The target is a TfoX family protein from Sphingobacterium, or possibly one domain of it.

Target sequence: MAYNNELVNRVRERLSLEDNMEVEEKKMFSGLSFLVNGKMCINISHDNLMCRYNAELEDEVSGKKGFLPMMMKGKQLKGYCYVEPSGFQKSDDFEYWIKTCLDYNPSAKASKKKM

Starting minibinder sequence: SDEEREFMRLKRFIDKLAKGETDEEQRRILRRLRRAKSFEELYEMVEDDPDAIHLIFYVLRKLEKEERRRRRRR

Structure prediction before any mutation:
């Protein structure tokens, strides 16, 4: 099992409150992605969120409780992070991450289509 | 080098995953990963094809766990 279904349900319910968005769920190897308007937006990996955010907000985002940088051999993948459960147990904190991902989404590069 | 050896271990793991994968989108991502020659190319792949991030970090996590086990057996 690669991801927490309770967390998936929590994100699904929260996104359902948004108007005029097309939301698609895709299973991706060891995670689940929520695509918003054809773009990867917020993801679940095990018990963590995986968030896509505006890299210009790094100083703010990296200071949040539960933030984990996504590292590739010592190089940070800016604009993506994990968030541990401690960073979203409180509803205000969970809302922060959802809005952070949604605010970036219009600028995000779209997912590639199947050939 | 140590980085080259780590990358070759990653490539062997990718090859095993590719043999067992039946989903066409995952197979597309795996085919691209199999052509990568360095960790820098994996970084570039996430920039170009964001959907690959789950598989890339799955493989990186597995590599890190293997490295920790190898150090403990000394």

Every structure and binding outcome here is a computed prediction, and none has been measured.

How does the binder mutant Gln26Ser/Phe39Tyr/Ile56Val compare with the starting design, the first baseline?

Predicted affinity decreases, so the baseline stays. Binder Tyr39 keeps the old ring's contact with target Lys73 and adds target Met72. Binder position 26 still meets target Phe29, and 56 remains marginal. Binder His54 loses target Met50, but the contacts offer no clear cause for the decline.

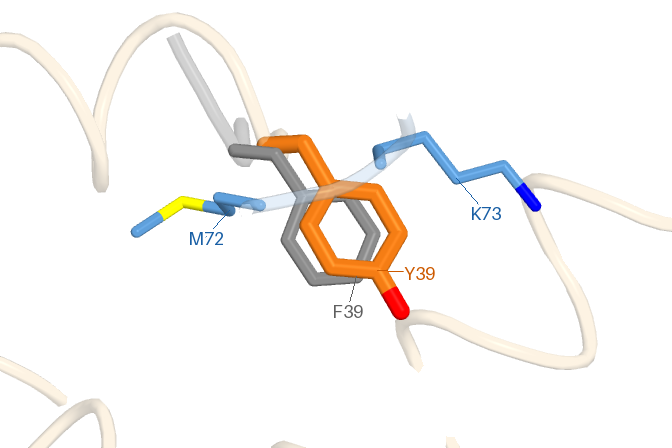
Phe39Tyr near target Met72 and Lys73, with the old side chain gray, the new one orange and target residues blue. In every panel, a dashed line is a polar contact in that particular model; the text goes by what most predictions agree on, which may be fewer bonds.

What does Asp51Phe/Phe57Gly do?

It underperforms in silico and is dropped. Binder Phe51 trades a hydrogen bond to target Ser111 for contact with target Lys26 and Leu35. Binder Phe57 lies against target Met70, Met71, Met72 and Leu77, a hydrophobic patch that glycine leaves almost bare. That loss may outweigh anything the new ring offers.

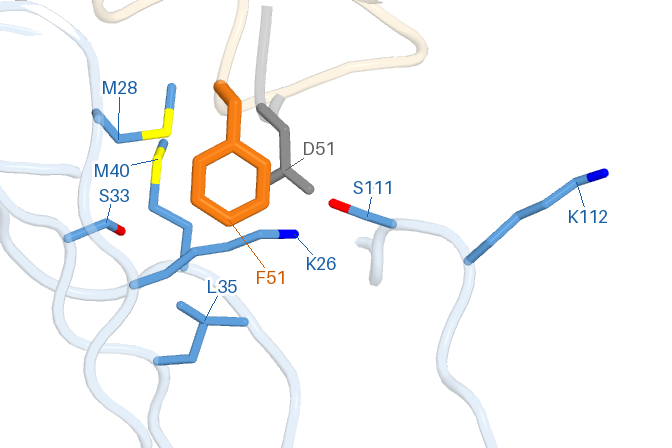
Asp51Phe with target Lys26, Met28, Leu35 and Ser111.

How does Gln26Leu/Ile53Phe/Phe57Asn fare?

Computed binding goes down sharply, and the baseline stands. The binder cannot be placed reliably, so only the old contacts offer clues. Binder Ile53 and Phe57 share target Met70 and Leu77, where a bulkier residue at 53 and a polar one at 57 could both fit poorly.

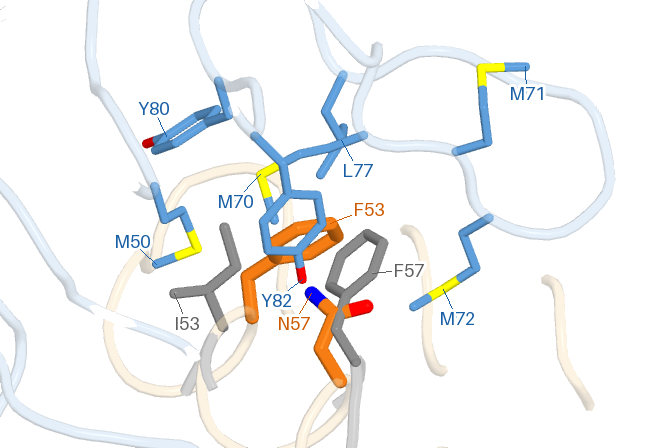
Ile53Phe/Phe57Asn with target Met50, Met70, Met72 and Leu77.

What follows from Leu30Glu/Phe57Ser/Tyr58Phe?

The mutant is predicted to weaken binding and is set aside. Small, polar Ser57 on the binder retains only Met70 of the target's hydrophobic patch, a plausible cost. Binder Phe58 keeps target Ser30 but loses Phe29, while binder position 30 has no stable contact in either form.

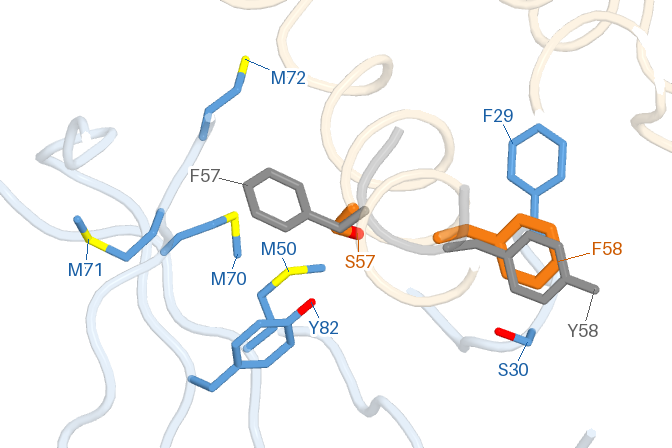
Phe57Ser/Tyr58Phe beside target Phe29, Ser30, Met70 and Met72.

Where does Leu17Ala/Gln26Leu/Tyr43Ile leave the design?

Predicted affinity decreases greatly, and the mutant is discarded without a trustworthy model of its complex. In the baseline, binder Leu17 and Gln26 touch target Phe29, and binder Tyr43 rests against target Lys75 and Leu77 while hydrogen-bonding to the target's Gln76 backbone. Isoleucine cannot make that bond, though any of these mutations could be responsible.

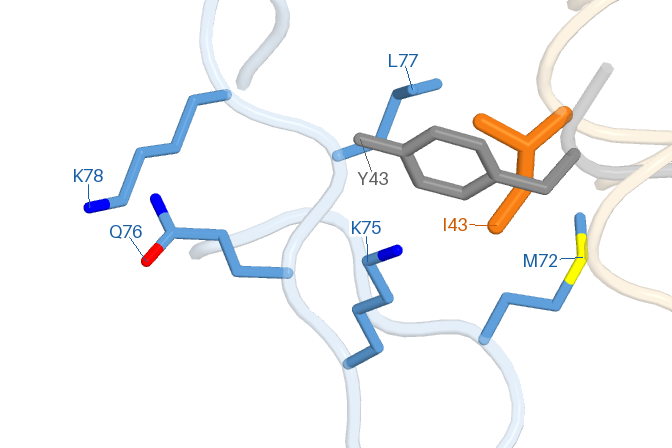
Tyr43Ile next to target Lys75, Gln76 and Leu77.

What is the effect of Tyr43Arg/Ile53Val/His54Val?

Computed binding goes up, and this becomes the baseline. Binder Val54 gives up histidine's hydrogen bonds to target Ser33 and Asn43 and sits against Met40, Asn43 and Met50 on the target's strands. Binder Val53 keeps target Met50, Leu77 and Tyr80, while binder Arg43 bonds to the backbone of target Met72, despite the like charge of target Lys75 nearby. Compact nonpolar residues may suit this methionine-rich surface, but no mutation can be credited alone.

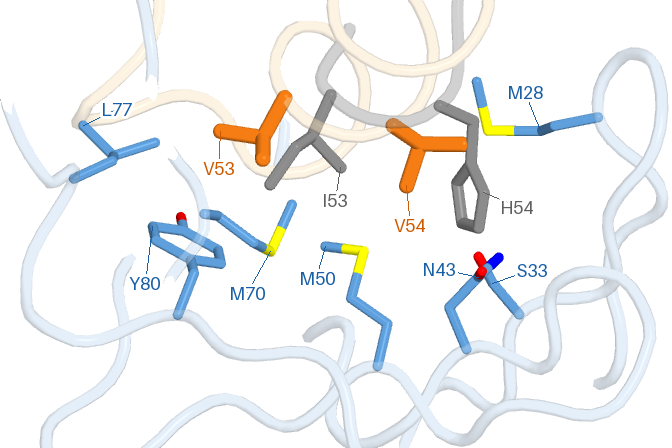
Ile53Val/His54Val among target Ser33, Asn43, Met50, Leu77 and Tyr80.

How does Glu3Phe/Asp51Ser/Phe57Trp compare with this baseline?

It underperforms badly in silico and is not kept. Binder Trp57 touches target Met70 and Tyr82 but loses Met71 and Met72, suggesting that the larger ring fits differently. Binder Ser51 lacks aspartate's salt bridge to target Lys26 and hydrogen bond to Ser111, and binder position 3 leaves target Lys73.

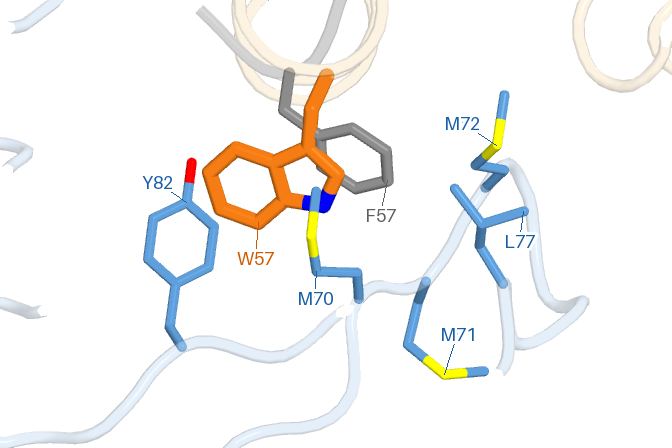
Phe57Trp with target Met70, Met71, Met72 and Tyr82.

What about Glu3Lys/Phe57Val?

The pair is expected to reduce affinity substantially, so the baseline holds. Binder Val57 is hydrophobic but apparently too short to reach target Met71 and Met72, and binder Val53 also loses target Met50 and Leu77. Binder Lys3 no longer meets target Lys73, perhaps through charge repulsion.

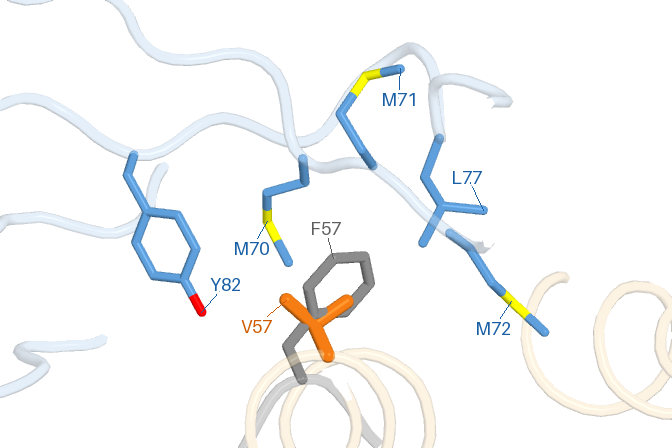
Phe57Val with target Met70, Met71, Met72 and Leu77.

What happens with Gln26Tyr/Phe57Leu?

Predicted affinity decreases steeply, and neither mutation is retained. No dependable binding geometry emerges. Tyrosine may disrupt binder Gln26's hydrogen bond to the backbone of target Phe29, and leucine may cover the target's methionine loop less well than a flat ring does.

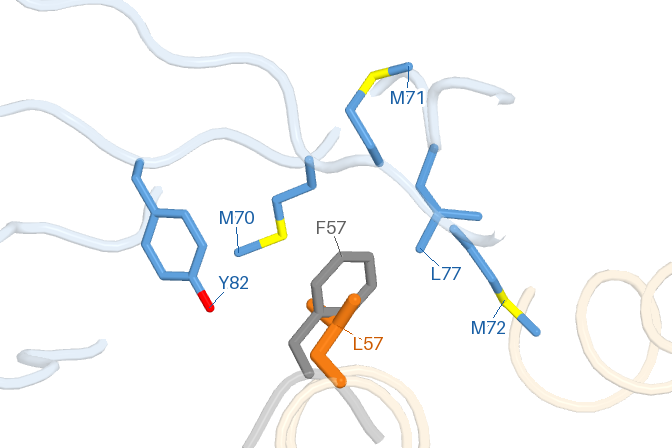
Phe57Leu beside target Met70, Met71 and Met72.

How does the design respond to Arg43Tyr/Asp51Leu/Leu60Pro?

Computed binding goes down by a wide margin, leaving the baseline in place. Binder Tyr43 regains its bond to the target's Gln76 backbone, and binder Leu51 exchanges polar bonds for packing that includes target Met40. Binder Pro60 loses target Met72. Because proline lacks a backbone amide hydrogen, it may also distort the binder's fourth helix, which carries much of the interface.

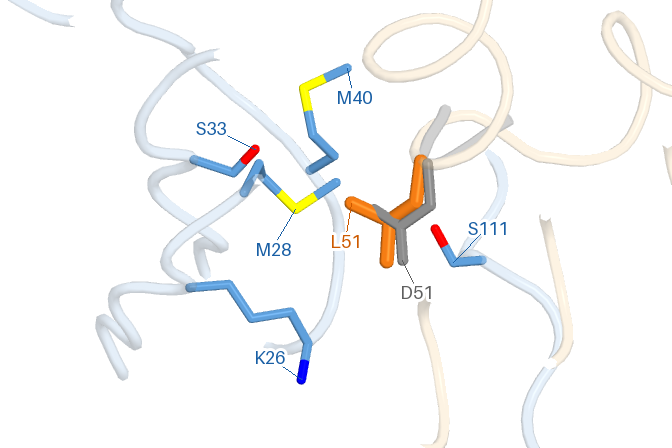
Asp51Leu with target Lys26, Met28, Met40 and Ser111.

What comes of Leu42Lys/Leu55Phe/Tyr58Gly?

It is predicted to weaken binding markedly and is dropped. Binder Lys42 abandons target Met72, and binder Gly58 loses tyrosine's packing against target Phe29 and Ser30. Binder Phe55 simply meets target Phe29, as leucine does. Lost hydrophobic contact and a helix loosened by glycine are both possible causes.

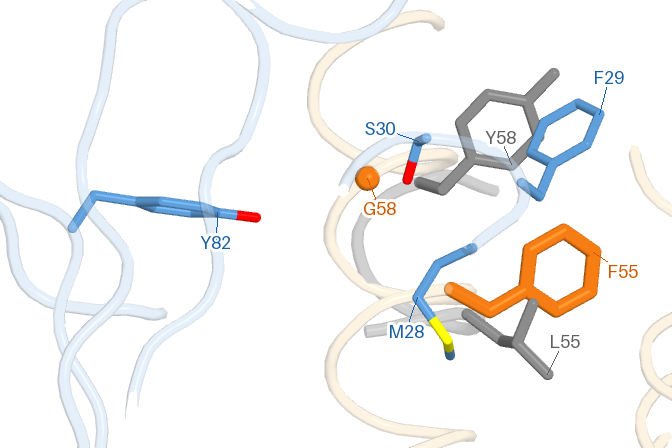
Leu55Phe/Tyr58Gly near target Phe29, Ser30 and Tyr82.

How does Asp51Phe/Tyr58Lys fare?

Predicted affinity increases, and both mutations enter the baseline. Binder Phe51 gives up aspartate's polar bonds to spread across target Lys26, Met28, Phe29, Ser33 and Met40, whereas binder Lys58 only grazes the target. Burying a ring among methionines plausibly explains the gain, though it is not isolated. The earlier decline with Asp51Phe may therefore reflect its partner, Phe57Gly.

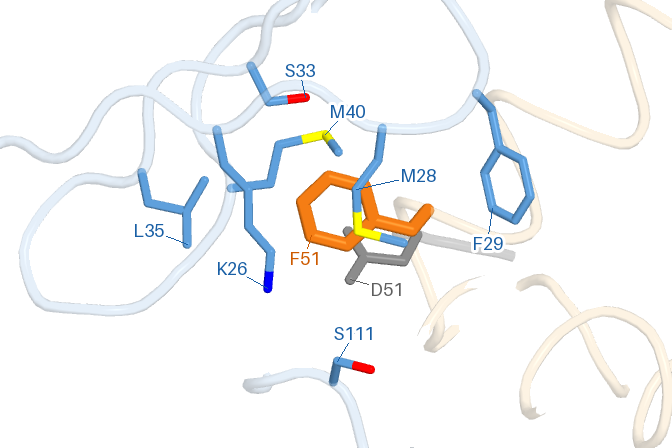
Asp51Phe among target Lys26, Met28, Phe29, Ser33 and Met40.

What does Phe57Met/Lys58Tyr do from here?

It underperforms heavily in silico and is set aside. Binder Tyr58 recovers target Phe29 and Ser30, but binder Met57 holds only target Met70, losing Met71, Met72, Leu77 and Tyr82. Since earlier baselines tolerate Tyr58, swapping the rigid ring at 57 for a flexible chain is the likelier cause.

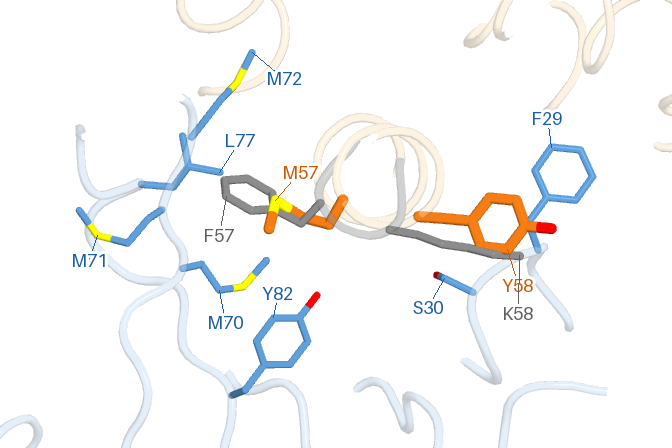
Phe57Met/Lys58Tyr with target Phe29, Ser30, Met70, Met72 and Tyr82.

What is the result of Gln26Leu/Pro50Lys/Phe51Glu?

Computed binding goes down drastically, so the baseline remains. The modelled complex is too uncertain to read. In the baseline, binder Pro50 touches target Met40, Arg52 and Tyr80, so lysine there could be repelled by the arginine. Glutamate at binder position 51 would put a charge where a ring covers target methionines.

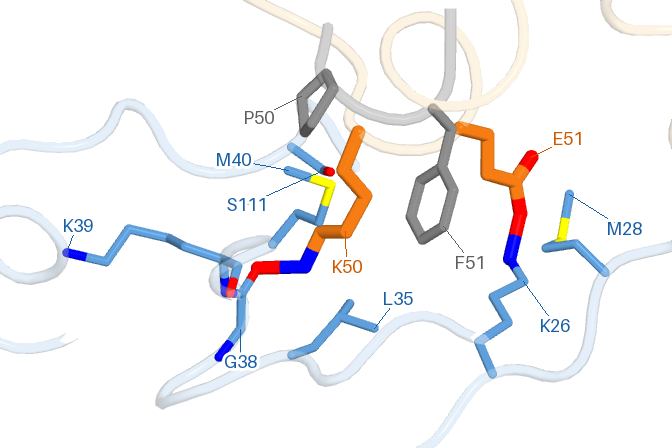
Pro50Lys/Phe51Glu near target Lys26, Met28, Leu35 and Met40.

Where does Arg28Val/Asp48Tyr/Leu55Ile land?

Predicted affinity is about unchanged, and the mutant is not adopted. Binder Tyr48 replaces a salt bridge to target Lys109 with contact to Lys112, binder Val28 largely withdraws from target Met115, and binder Ile55 keeps target Phe29. These positions may be tolerant, or their effects may cancel.

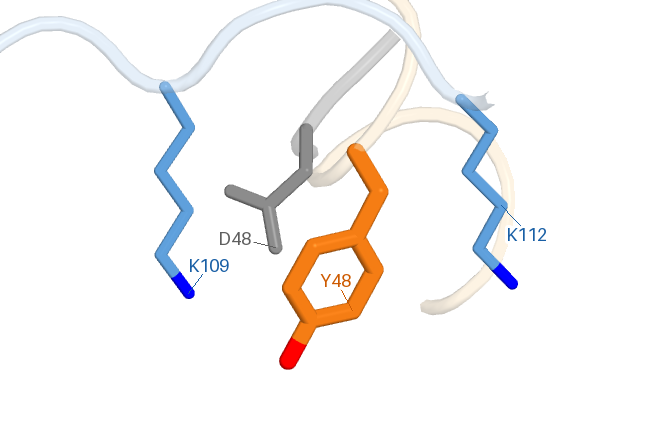
Asp48Tyr with target Lys109 and Lys112.

How does Leu17Val/Gln26Phe/Arg28Asp compare?

It is expected to reduce affinity and is not kept. Binder Phe26 touches target Lys26 and Met28 but loses both packing and the backbone hydrogen bond at target Phe29. Binder Ile29 and Leu30 also lose that residue, suggesting that glutamine helps seat the target loop. Binder Asp28 leaves target Met115, and binder position 17 stays out of steady contact.

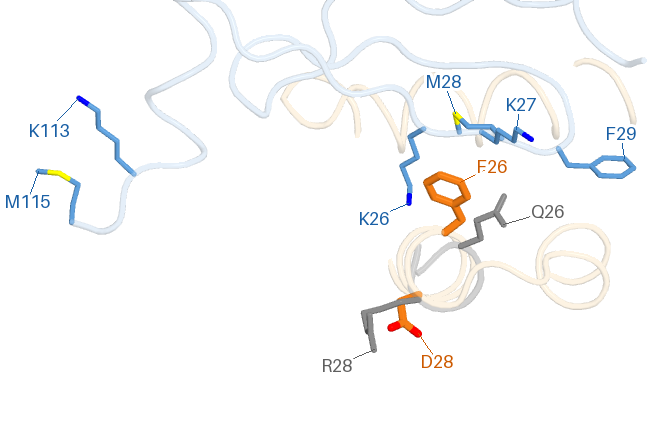
Gln26Phe/Arg28Asp beside target Lys26, Met28, Phe29 and Met115.

What happens with Glu47Leu/Pro50Ala/Phe51Val?

Predicted affinity decreases sharply, and the baseline stays. Binder Leu47 adds target Leu77, and binder Ala50 keeps proline's partners. Binder Val51, however, reaches only target Met28 and Ser111, and the binder's second helix loses contacts with target Met28 and Phe29. The missing ring is the most plausible cause.

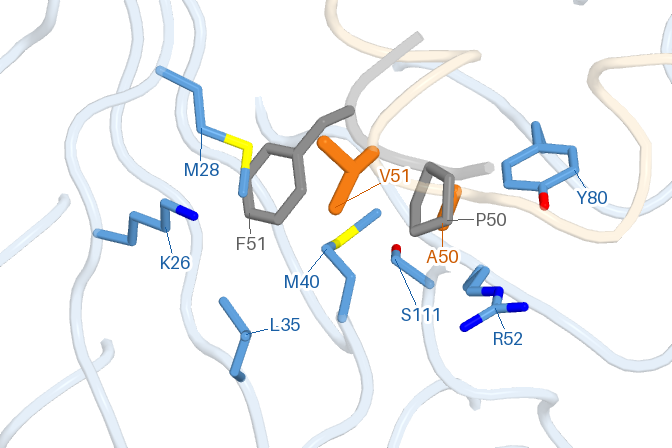
Pro50Ala/Phe51Val with target Met28, Met40, Arg52 and Tyr80.

What does Glu24Pro/Asp48Glu/Ile56Val do?

It outperforms the baseline in silico and replaces it. The contacts do not explain why. Binder position 24 has no stable target contact before or after, binder Glu48 loses the salt bridge to target Lys109 and only brushes Lys112, and binder position 56 remains at the edge of target Met72.

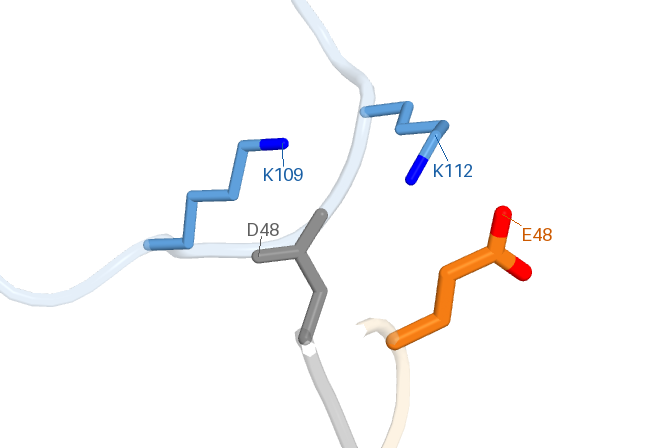
Asp48Glu with target Lys109 and Lys112.

That mutant is the best design overall, with a confidently modelled interface and predicted binding far stronger than at the start. It carries Glu24Pro/Tyr43Arg/Asp48Glu/Asp51Phe/Ile53Val/His54Val/Ile56Val/Tyr58Lys.

Final sequence: SDEEREFMRLKRFIDKLAKGETDPEQRRILRRLRRAKSFEELREMVEEDPFAVVLVFKVLRKLEKEERRRRRRR

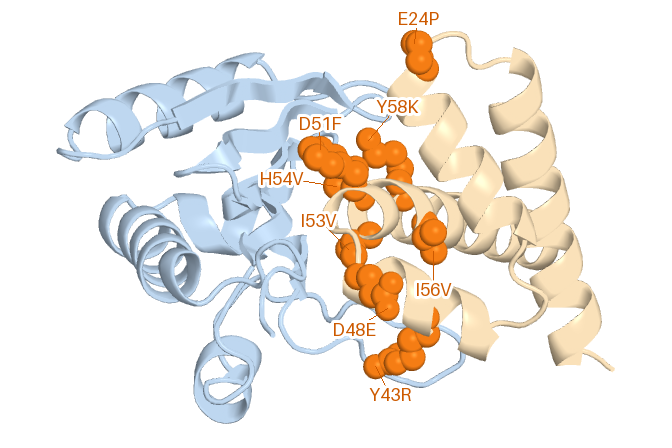
The final complex, with the target pale blue, the binder pale orange and side chains that differ from the start as orange spheres.

The predictions favor a binder whose fourth helix lays a hydrophobic face across the target's methionines, although mutations always come in groups and individual roles are inferred. The best-supported choice is phenylalanine at binder position 57, against target Met70, Met71, Met72, Leu77 and Tyr82: every mutant replacing it underperforms in silico, even with another hydrophobic residue. Also favored are phenylalanine at binder position 51, over target Met28 and Met40, and compact valines at 53 and 54, beside target Met50.

Around this core, the favored binder uses Gln26 to hydrogen-bond to the backbone of target Phe29, surrounds that residue with its own aliphatic Ile29, Leu30 and Leu55, and covers target Met72 with its Phe39, Leu42 and Leu60. Binder Glu3 and Glu6 meet target Lys73, and binder Arg43 bonds to the backbone of target Lys75 and Gln76. The predictions argue against replacing binder Phe57 or Gln26, exchanging binder Phe51 for a small or charged residue, and putting glycine or proline into the middle of the fourth helix.